# Nanobody variants against a Lactobacillales plasmid replication protein

Target, a plasmid replication protein from Lactobacillales: MKNEEYKTIKELADDLGVTKQTVQYHYKSFADKETVLSDKGAILLDRRLQELLSEKIGKKNIEKPTK

Starting nanobody, numbered sequentially: QVQLQESGGGLVQAGGSLTLSCAVSGLDSNDWIIGWFRQAPGKEREFVAAIDLGDGRLYYTDSVKGRFTISRDNAKNTVFLQMNSLKPEDTAVYYCAALSRRDDDGDLYAEEFGYWGQGTQVTVSS

In silico complex, binder last:
């Protein structure tokens, strides 16, 4: 669909102003049984995952995750 | 010592199907990711699909999702790549590879994989 724009974990981390490791940490809790990768092997986040991660990380920026 | 042996390659017509097998030996646990990469002449090796043997998570490149399926036979330490709706652009040498899981579960770049098979040729004619 017109909203199917993938981002890598690094790209989303840059957009949110956080480290790649922060996005990776939270990604594990949202990842489905199947994950899409680029042909180089980079994790590609669909729109749904980007929204879930942005909401989770935005709400947690003040409190800092323990893991 | 980890060893990987691919089989099942061959010549197939566009629109056809083929199943690749990767016999895996020497793994010390289920903390491994087994993946398939491919390399066509004049191109860089590219990721195709992978399975995490520990939690069963599956990984696919966007171009093969919906056409290829990766699976395993838990009893035989064998990983399969079922390839359907094959196209001439799928022509390549297909490699099976193994990555020992690390704490930092991230991207699956080819250079992270420490063990590789010898490759099996898949040729899709138009």
């Amino acid at each position: 669909m017109k909203n199917e724009e993938y981002k890598t974990i690094k790209e989303l981390a840059d957009d949110l102003g956080v480290t790649k490791q922060t996005v990776q940490y939270h990604y594990k809790s949202f990842a489905d049984k199947e994950t899409v990768l680029s042909d180089k092997g980079a994790i590609l986040l669909d729109r749904r995952l980007q929204e879930l991660l942005s909401e989770k990380i935005g709400k947690k920026n003040i409190e800092k995750p323990t893991k | 010592q980890v060893q990987l042996q691919e089989s099942g390659g061959g010549l197939v017509q566009a629109g056809g199907s083929l199943t690749l097998s990767c016999a895996v030996s020497g793994l010390d646990s289920n903390d491994w990711i087994i993946g398939w990469f491919r390399q066509a002449p004049g191109k860089e090796r590219e990721f195709v699909a992978a399975i995490d043997l520990g939690d069963g998570r599956l990984y696919y490149t966007d171009s093969v999702k919906g056409r290829f399926t990766i699976s395993r036979d838990n009893a035989k330490n064998t990983v399969f790549l079922q390839m359907n709706s094959l196209k001439p652009e799928d022509t390549a040498v297909y490699y099976c590879a193994a990555l020992s899981r690390r704490d930092d579960d991230g991207d699956l770049y080819a250079e992270e994989f420490g063990y590789w098979g010898q490759g099996t040729q898949v040729t899709v004619s138009s």

All structures and outcomes below were predicted computationally, and none has been tested experimentally.

## CDR2 and the CDR3 aspartates

The first variant combined Leu58Gly in CDR2 with Asp103Val in CDR3. Binder Leu58 had formed backbone hydrogen bonds with target Lys33 and Thr35 and rested against Glu34, whereas Asp103 had no lasting contact. The pair was predicted to be deleterious, and no reliable pose emerged. Flexible glycine may have loosened the backbone pairing, although the replacements were not tested separately.

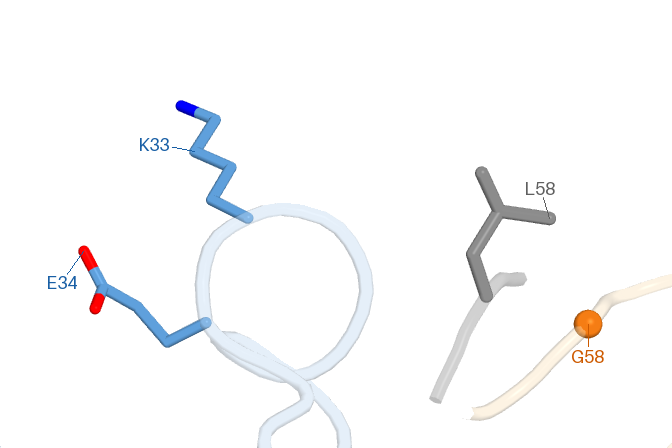
Leu58Gly beside target Lys33 and Glu34, with the old side chain in gray, the new residue in orange and the target in blue. Here and below, any dashes link polar atoms that lie close in one sampled model; some don't hold up in repeat predictions, and the text doesn't count them.

Leu58Gly was next combined with Arg57Leu and Asp103Asn. Binder Arg57, adjacent to the backbone-paired Leu58, had only brushed target Lys28, Ala31, Asp32, Lys33 and Thr35. This variant ranked far lower than the parent sequence, still the starting design. It could not be placed reliably, and the shared glycine was a plausible but unproven cause.

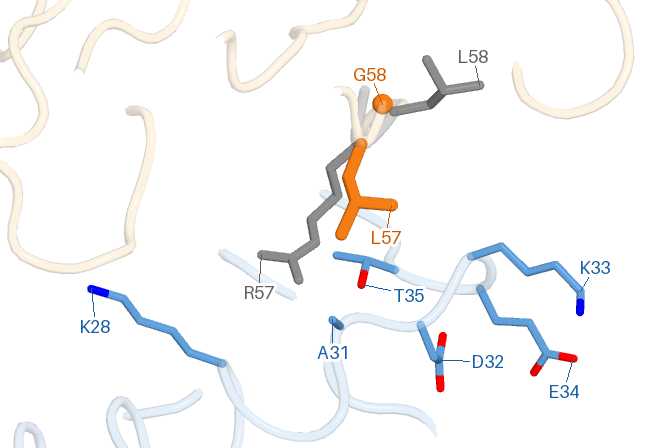
Arg57Leu and Leu58Gly with target Lys28 and Ala31 through Thr35.

Arg57Tyr, Tyr59Lys and Asp105Ala followed. Besides the loosely engaged Arg57, these replaced a ring lying on target Thr35 and Leu37 and an aspartate that formed a salt bridge with target Lys28. Together they were predicted to be highly damaging. The binding mode became uncertain, perhaps because aromatic packing and a charge pair were removed at once.

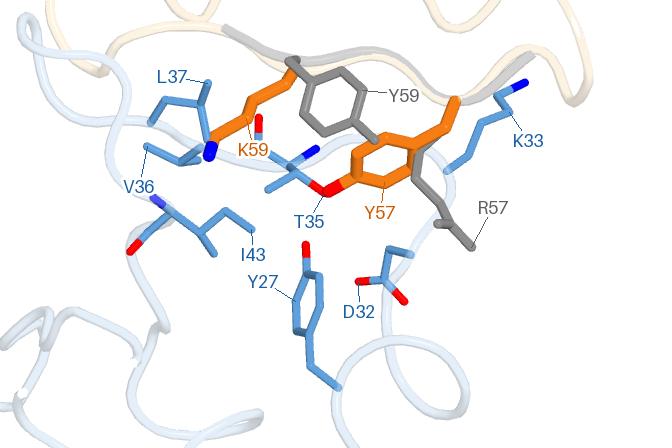
Arg57Tyr and Tyr59Lys, overlaid on the earlier pose, near target Lys33, Thr35 and Leu37.

Asp105Tyr alone exchanged the salt-bridging aspartate for an aromatic residue. The variant was predicted to bind better and became the parent sequence. Tyr105 lay against both Tyr27 and Lys28 of the target helix. Covering a ring and the hydrocarbon portion of a lysine probably offered more than an exposed ion pair, which must compete with water.

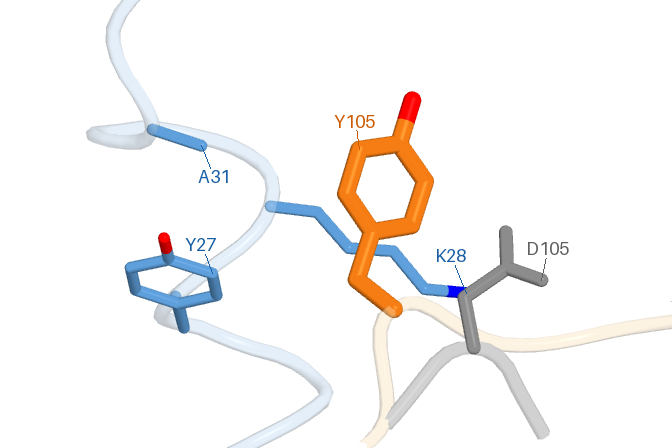
Asp105Tyr with target Tyr27, Lys28 and Ala31.

Arg57Gln shortened a binder side chain that grazed target Ala31, Asp32, Lys33 and Thr35. It was predicted to be neutral and was not adopted. Gln57 hydrogen-bonded to Thr35 and to the backbone of Asp32 and Lys33, and also leaned on Lys33. These bonds may only have repaid the cost of stripping water from the polar groups.

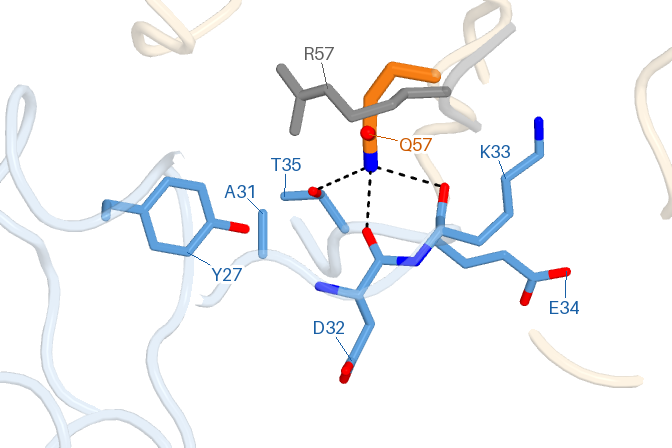
Arg57Gln beside target Tyr27 and Ala31 through Thr35.

## CDR3 around position 108

Leu108Ser altered a binder residue that sat against target Leu37 and shared a backbone hydrogen bond with Gly41. The variant was predicted to bind much worse and yielded no dependable pose. Serine could in principle have kept the backbone bond, so loss of the hydrophobic contact with Leu37 was the likelier explanation.

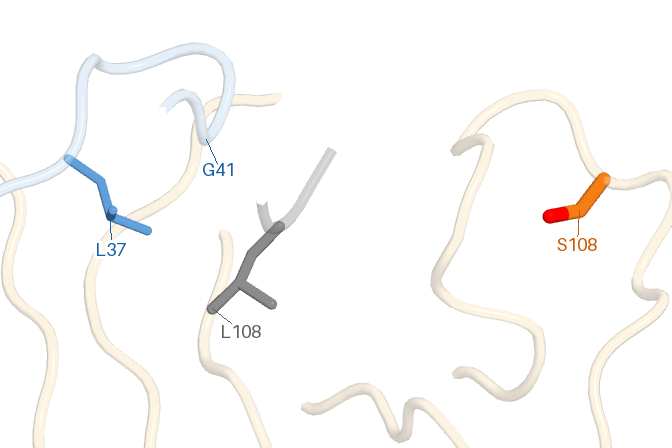
Leu108Ser, overlaid on the earlier pose, with target Leu37 and Gly41.

Leu108Gln changed the same leucine, accompanied by Gly106Ser at a binder position only marginally in contact with target Gln24 and Ile43. The pair ranked far below the parent sequence. Again the complex was poorly defined, suggesting that a longer polar side chain did not suit Leu37 either, although Ser106 may have contributed.

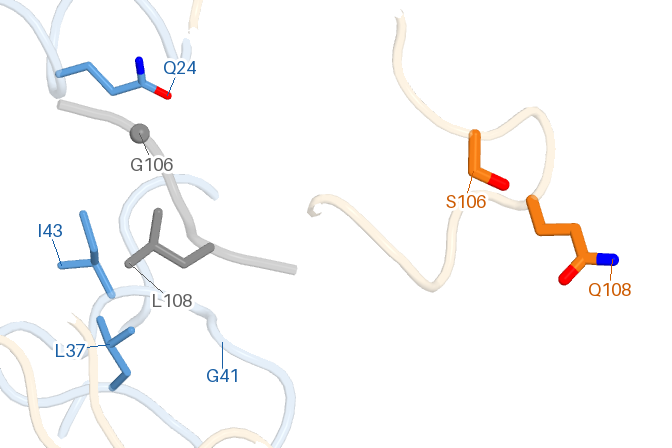
Leu108Gln and Gly106Ser, overlaid on the earlier pose, near target Gln24, Leu37, Gly41 and Ile43.

Tyr105Phe, Leu108Pro and Tyr109Pro were introduced together. The original residues had contacted, respectively, the target's Tyr27 and Lys28, its Leu37 and Gly41, and its turn from Lys40 to Ala42. The combination was predicted to be strongly deleterious, with no credible pose. Proline lacks an amide hydrogen and restricts the backbone, so two in succession may have distorted the loop where it met Gly41.

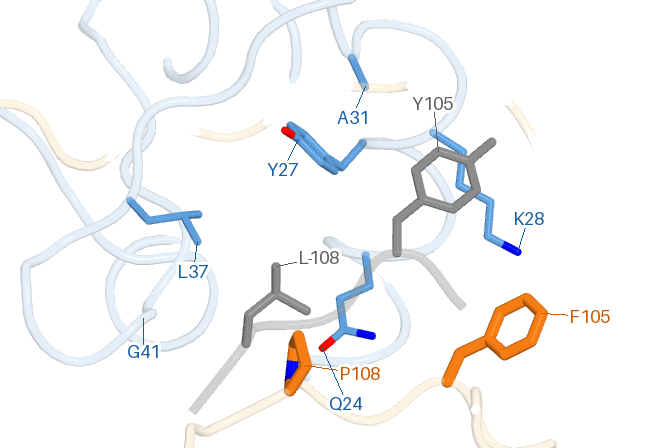
Tyr105Phe and Leu108Pro, overlaid on the earlier pose, with target Tyr27, Lys28, Leu37 and Gly41.

Tyr105Met and Leu108Ile placed aliphatic replacements at the binder's contacts with target Tyr27 and Lys28 and with Leu37. This variant ranked lower. Ile108 preserved the Leu37 packing and the Gly41 bond, but Met105 merely skimmed Gln24, and binder Tyr109 lost contact with Ala42. Reduced coverage of the helix was a possible cause, though neither replacement was isolated.

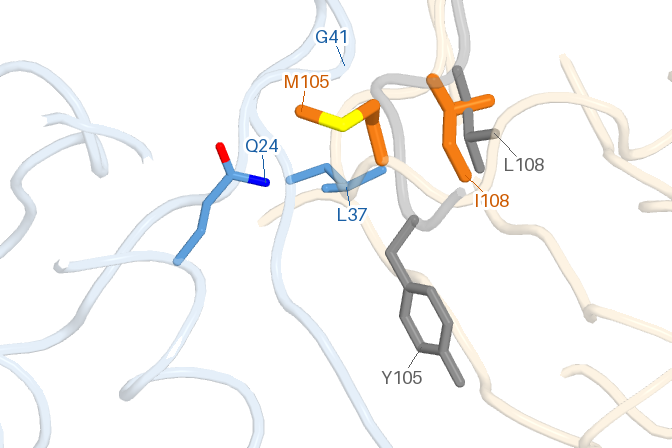
Tyr105Met and Leu108Ile near target Gln24, Leu37 and Gly41, with the old binder overlaid on the new pose.

Glu112Val affected a CDR3 residue that had no persistent contact with the target. It was predicted to be damaging. Val112 made no such contact either, so the interface did not explain the result.

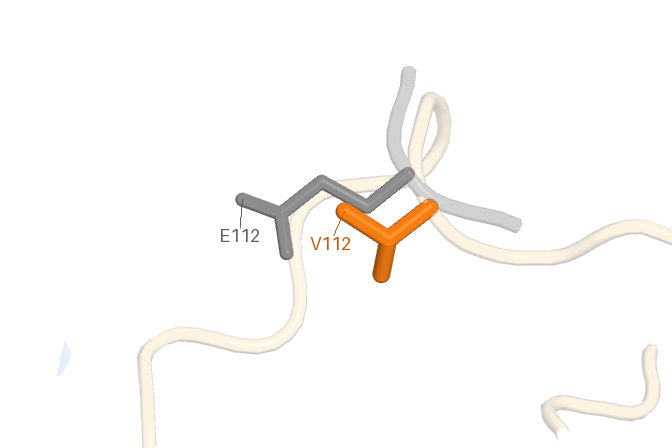
Glu112Val, with no target residue near enough to be drawn.

## CDR2 and CDR3 along the target's strands and helix

Tyr59Asn and Tyr109Phe changed two binder tyrosines, one lying on target Thr35 and Leu37 and the other on Lys40, Gly41 and Ala42. The variant was predicted to bind far worse, and its placement was unreliable. Phe109 lacked only a hydroxyl group, whereas Asn59 lacked the entire ring, making position 59 the more probable source of the loss.

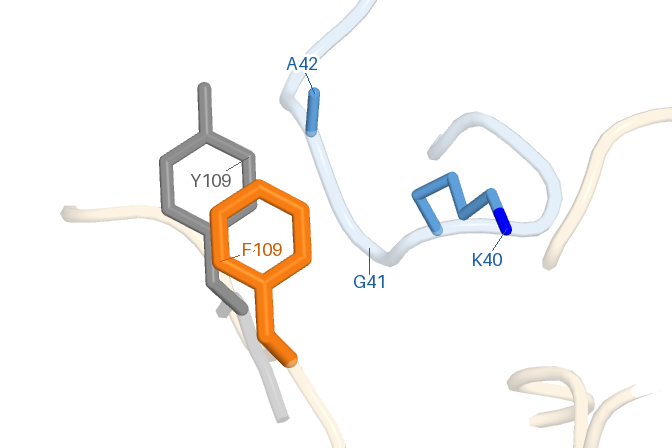
Tyr109Phe with target Lys40, Gly41 and Ala42.

Arg57Tyr was then paired with Asp104Gln. Both original residues had been peripheral, Arg57 near target Ala31 to Thr35 and Asp104 near Gln24 and Lys28. The pair ranked much lower. Yet Tyr57 packed against target Lys28, Ala31 and Lys33 through Thr35, binder Asp55 gained a salt bridge with Lys28, and Gln104 still grazed that lysine. These contacts did not account for the decline.

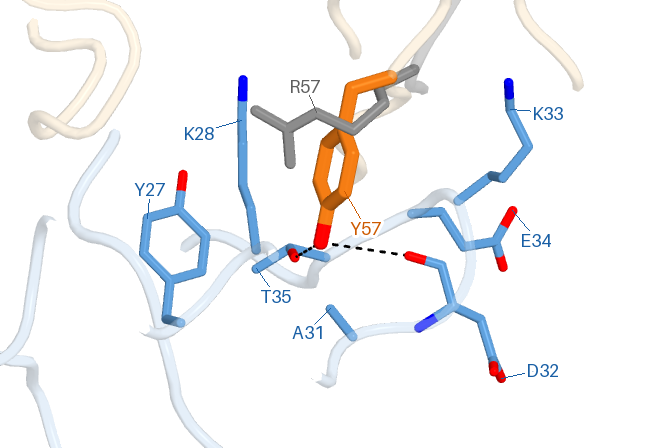
Arg57Tyr with target Tyr27, Lys28 and Ala31 through Thr35.

Tyr109Gly removed the binder ring covering target Lys40, Gly41 and Ala42. The replacement was predicted to be deleterious. Gly109 hardly reached Lys40 and Gly41, and a new hydrogen bond from binder Asp62 to target Asn3 evidently did not compensate. The turn appeared to favor a broad side chain resting over it.

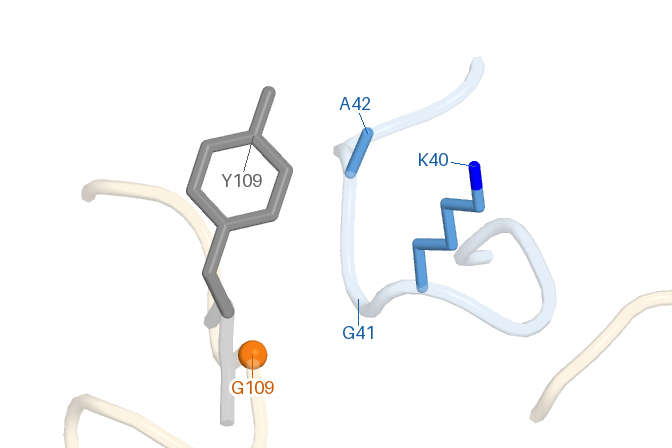
Tyr109Gly beside target Lys40, Gly41 and Ala42.

Leu58Val and Tyr105Arg replaced the leucine paired with the target strand at Lys33 and Thr35, and the tyrosine on target Tyr27 and Lys28. The variant ranked far lower and had no well-defined pose. Arginine may have been repelled by Lys28, or the shorter valine may have fitted Glu34 poorly.

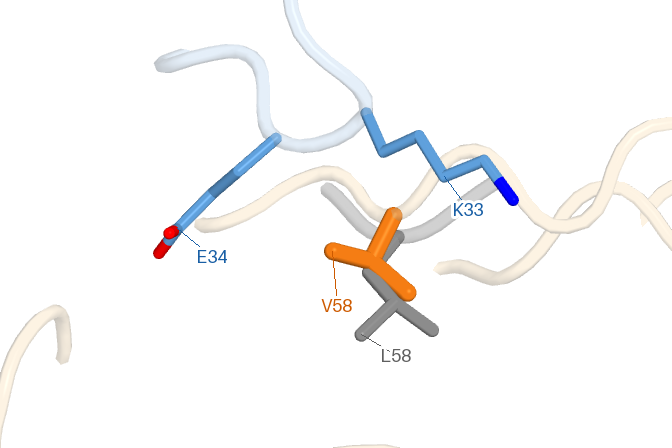
Leu58Val with target Lys33 and Glu34.

Asp28Ile in the binder's CDR1 was combined with Asp104Tyr and Glu112Asp. Of the original residues, only Asp104 had touched the target, lightly, at Gln24 and Lys28. The set was predicted to be very damaging. None of the new residues made a lasting contact, and binder Tyr105 lost its packing on target Lys28. An altered loop shape or the loss of two negative charges could have been responsible.

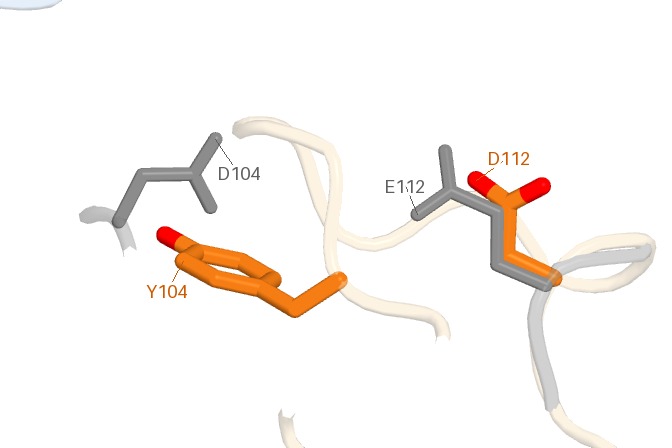
Asp104Tyr and Glu112Asp, with the old binder overlaid on the new pose and no target residue close enough to show.

Gly56Asp, at a CDR2 position without regular target contact, was combined with Tyr109Phe over the target's Lys40 to Ala42 turn. The pair was predicted to be beneficial and became the parent sequence. The backbone of Asp56 hydrogen-bonded to target Lys33, while Phe109 retained the tyrosine's packing. The added bond may have helped, but neither replacement could be credited alone. The hydroxyl at 109 appeared dispensable, further implicating Tyr59Asn in the earlier pairing.

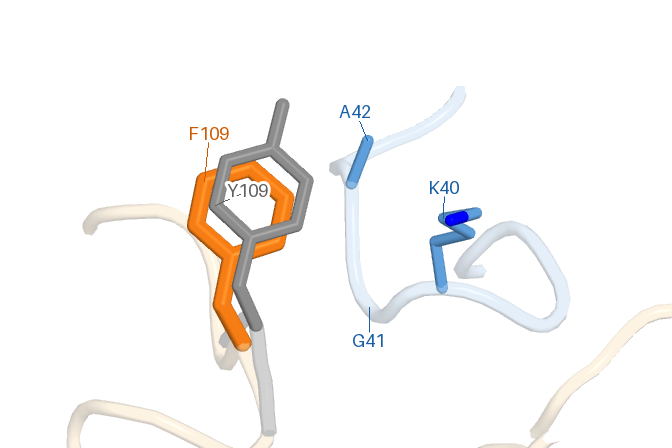
Tyr109Phe over target Lys40, Gly41 and Ala42.

Arg57Gln, Tyr105Glu and Gly106Leu were made on this background. Binder Arg57 had by then been hydrogen-bonded to target Thr35 and the Asp32 backbone, Tyr105 had covered Tyr27, Lys28 and Ala31, and Gly106 had scarcely touched Gln24 and Ile43. The variant ranked higher, and all three replacements entered the parent sequence. Leu106 packed on target Gln24, Tyr27 and Lys28 and bonded to Gln24 through its backbone, while Glu105 formed a salt bridge with Lys20. Gln57 repeated its earlier contacts, and binder Asp104 lost a hydrogen bond to Gln24. Because Arg57Gln alone had been neutral, the gain plausibly arose in CDR3, where leucine took over coverage of the helix and glutamate supplied a complementary charge.

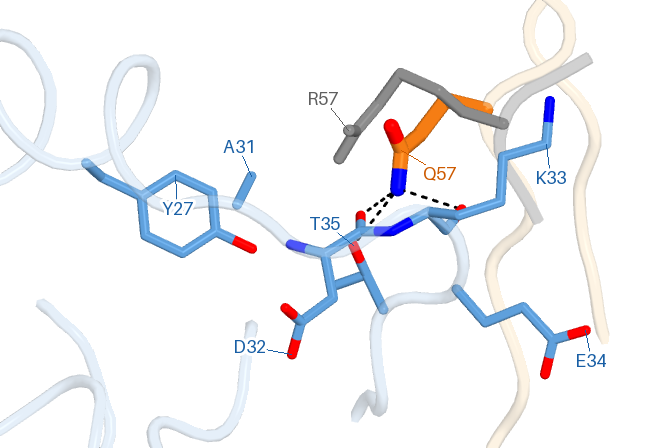
Arg57Gln with target Tyr27 and Ala31 through Thr35.

Leu58Asn put a polar residue of similar size at the binder position that paired with target Lys33 and Thr35 and rested on Glu34. The variant was predicted to bind worse and was not retained. Asn58 made no consistent contact, and binder Gln57 lost its bond to the Lys33 backbone. Asparagine favors extended strands less than leucine does, which may have weakened the pairing.

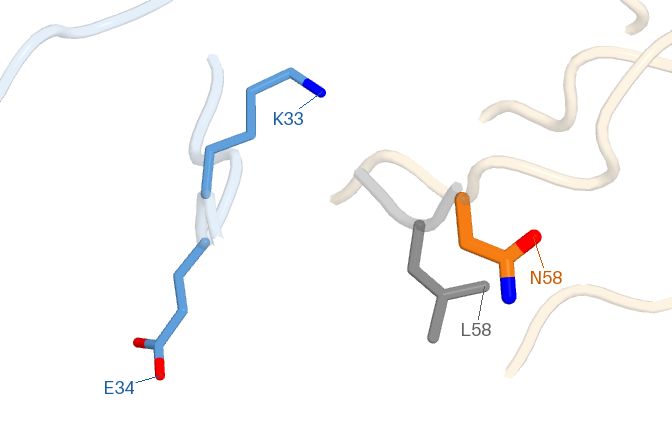
Leu58Asn beside target Lys33 and Glu34.

## The complete interface

The best design carried Gly56Asp, Arg57Gln, Asp105Glu, Gly106Leu and Tyr109Phe relative to the start. It ranked far higher than the starting nanobody, and its interface was predicted with confidence.

Final sequence: QVQLQESGGGLVQAGGSLTLSCAVSGLDSNDWIIGWFRQAPGKEREFVAAIDLGDDQLYYTDSVKGRFTISRDNAKNTVFLQMNSLKPEDTAVYYCAALSRRDDELDLFAEEFGYWGQGTQVTVSS

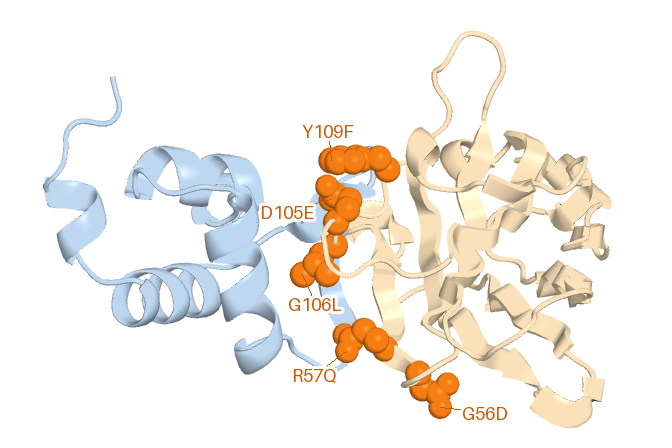
The final complex, with the target in pale blue, the binder in pale orange and side chains differing from the start as orange spheres.

The predictions favored a binder that paired its backbone with the target strand from Lys33 to Leu37, through positions 58, 60 and 62, with leucine at 58. They also favored hydrophobic coverage of target Leu37 by Tyr59, Leu108 and framework Phe47, although framework residues were never varied. An aromatic ring at 109 suited target Gly41 and Ala42 and did not appear to need a hydroxyl.

On the target helix, the preferred designs covered Tyr27 and Lys28 with a bulky side chain, either tyrosine at 105 or leucine at 106. Acidic binder residues met the target's lysines, with Glu105 and Asp107 at Lys20 and Glu44 at Lys40.

The predictions disfavored polar residues at 108, asparagine at 58 and glycine at 109. Less certainly, since they occurred only in combinations, they disfavored glycine or valine at 58, loss of the ring at 59, prolines at 108 and 109, and replacement of Asp104. Even Glu112, outside the contact surface, was better left unchanged, and additional contacts alone did not ensure better predicted binding.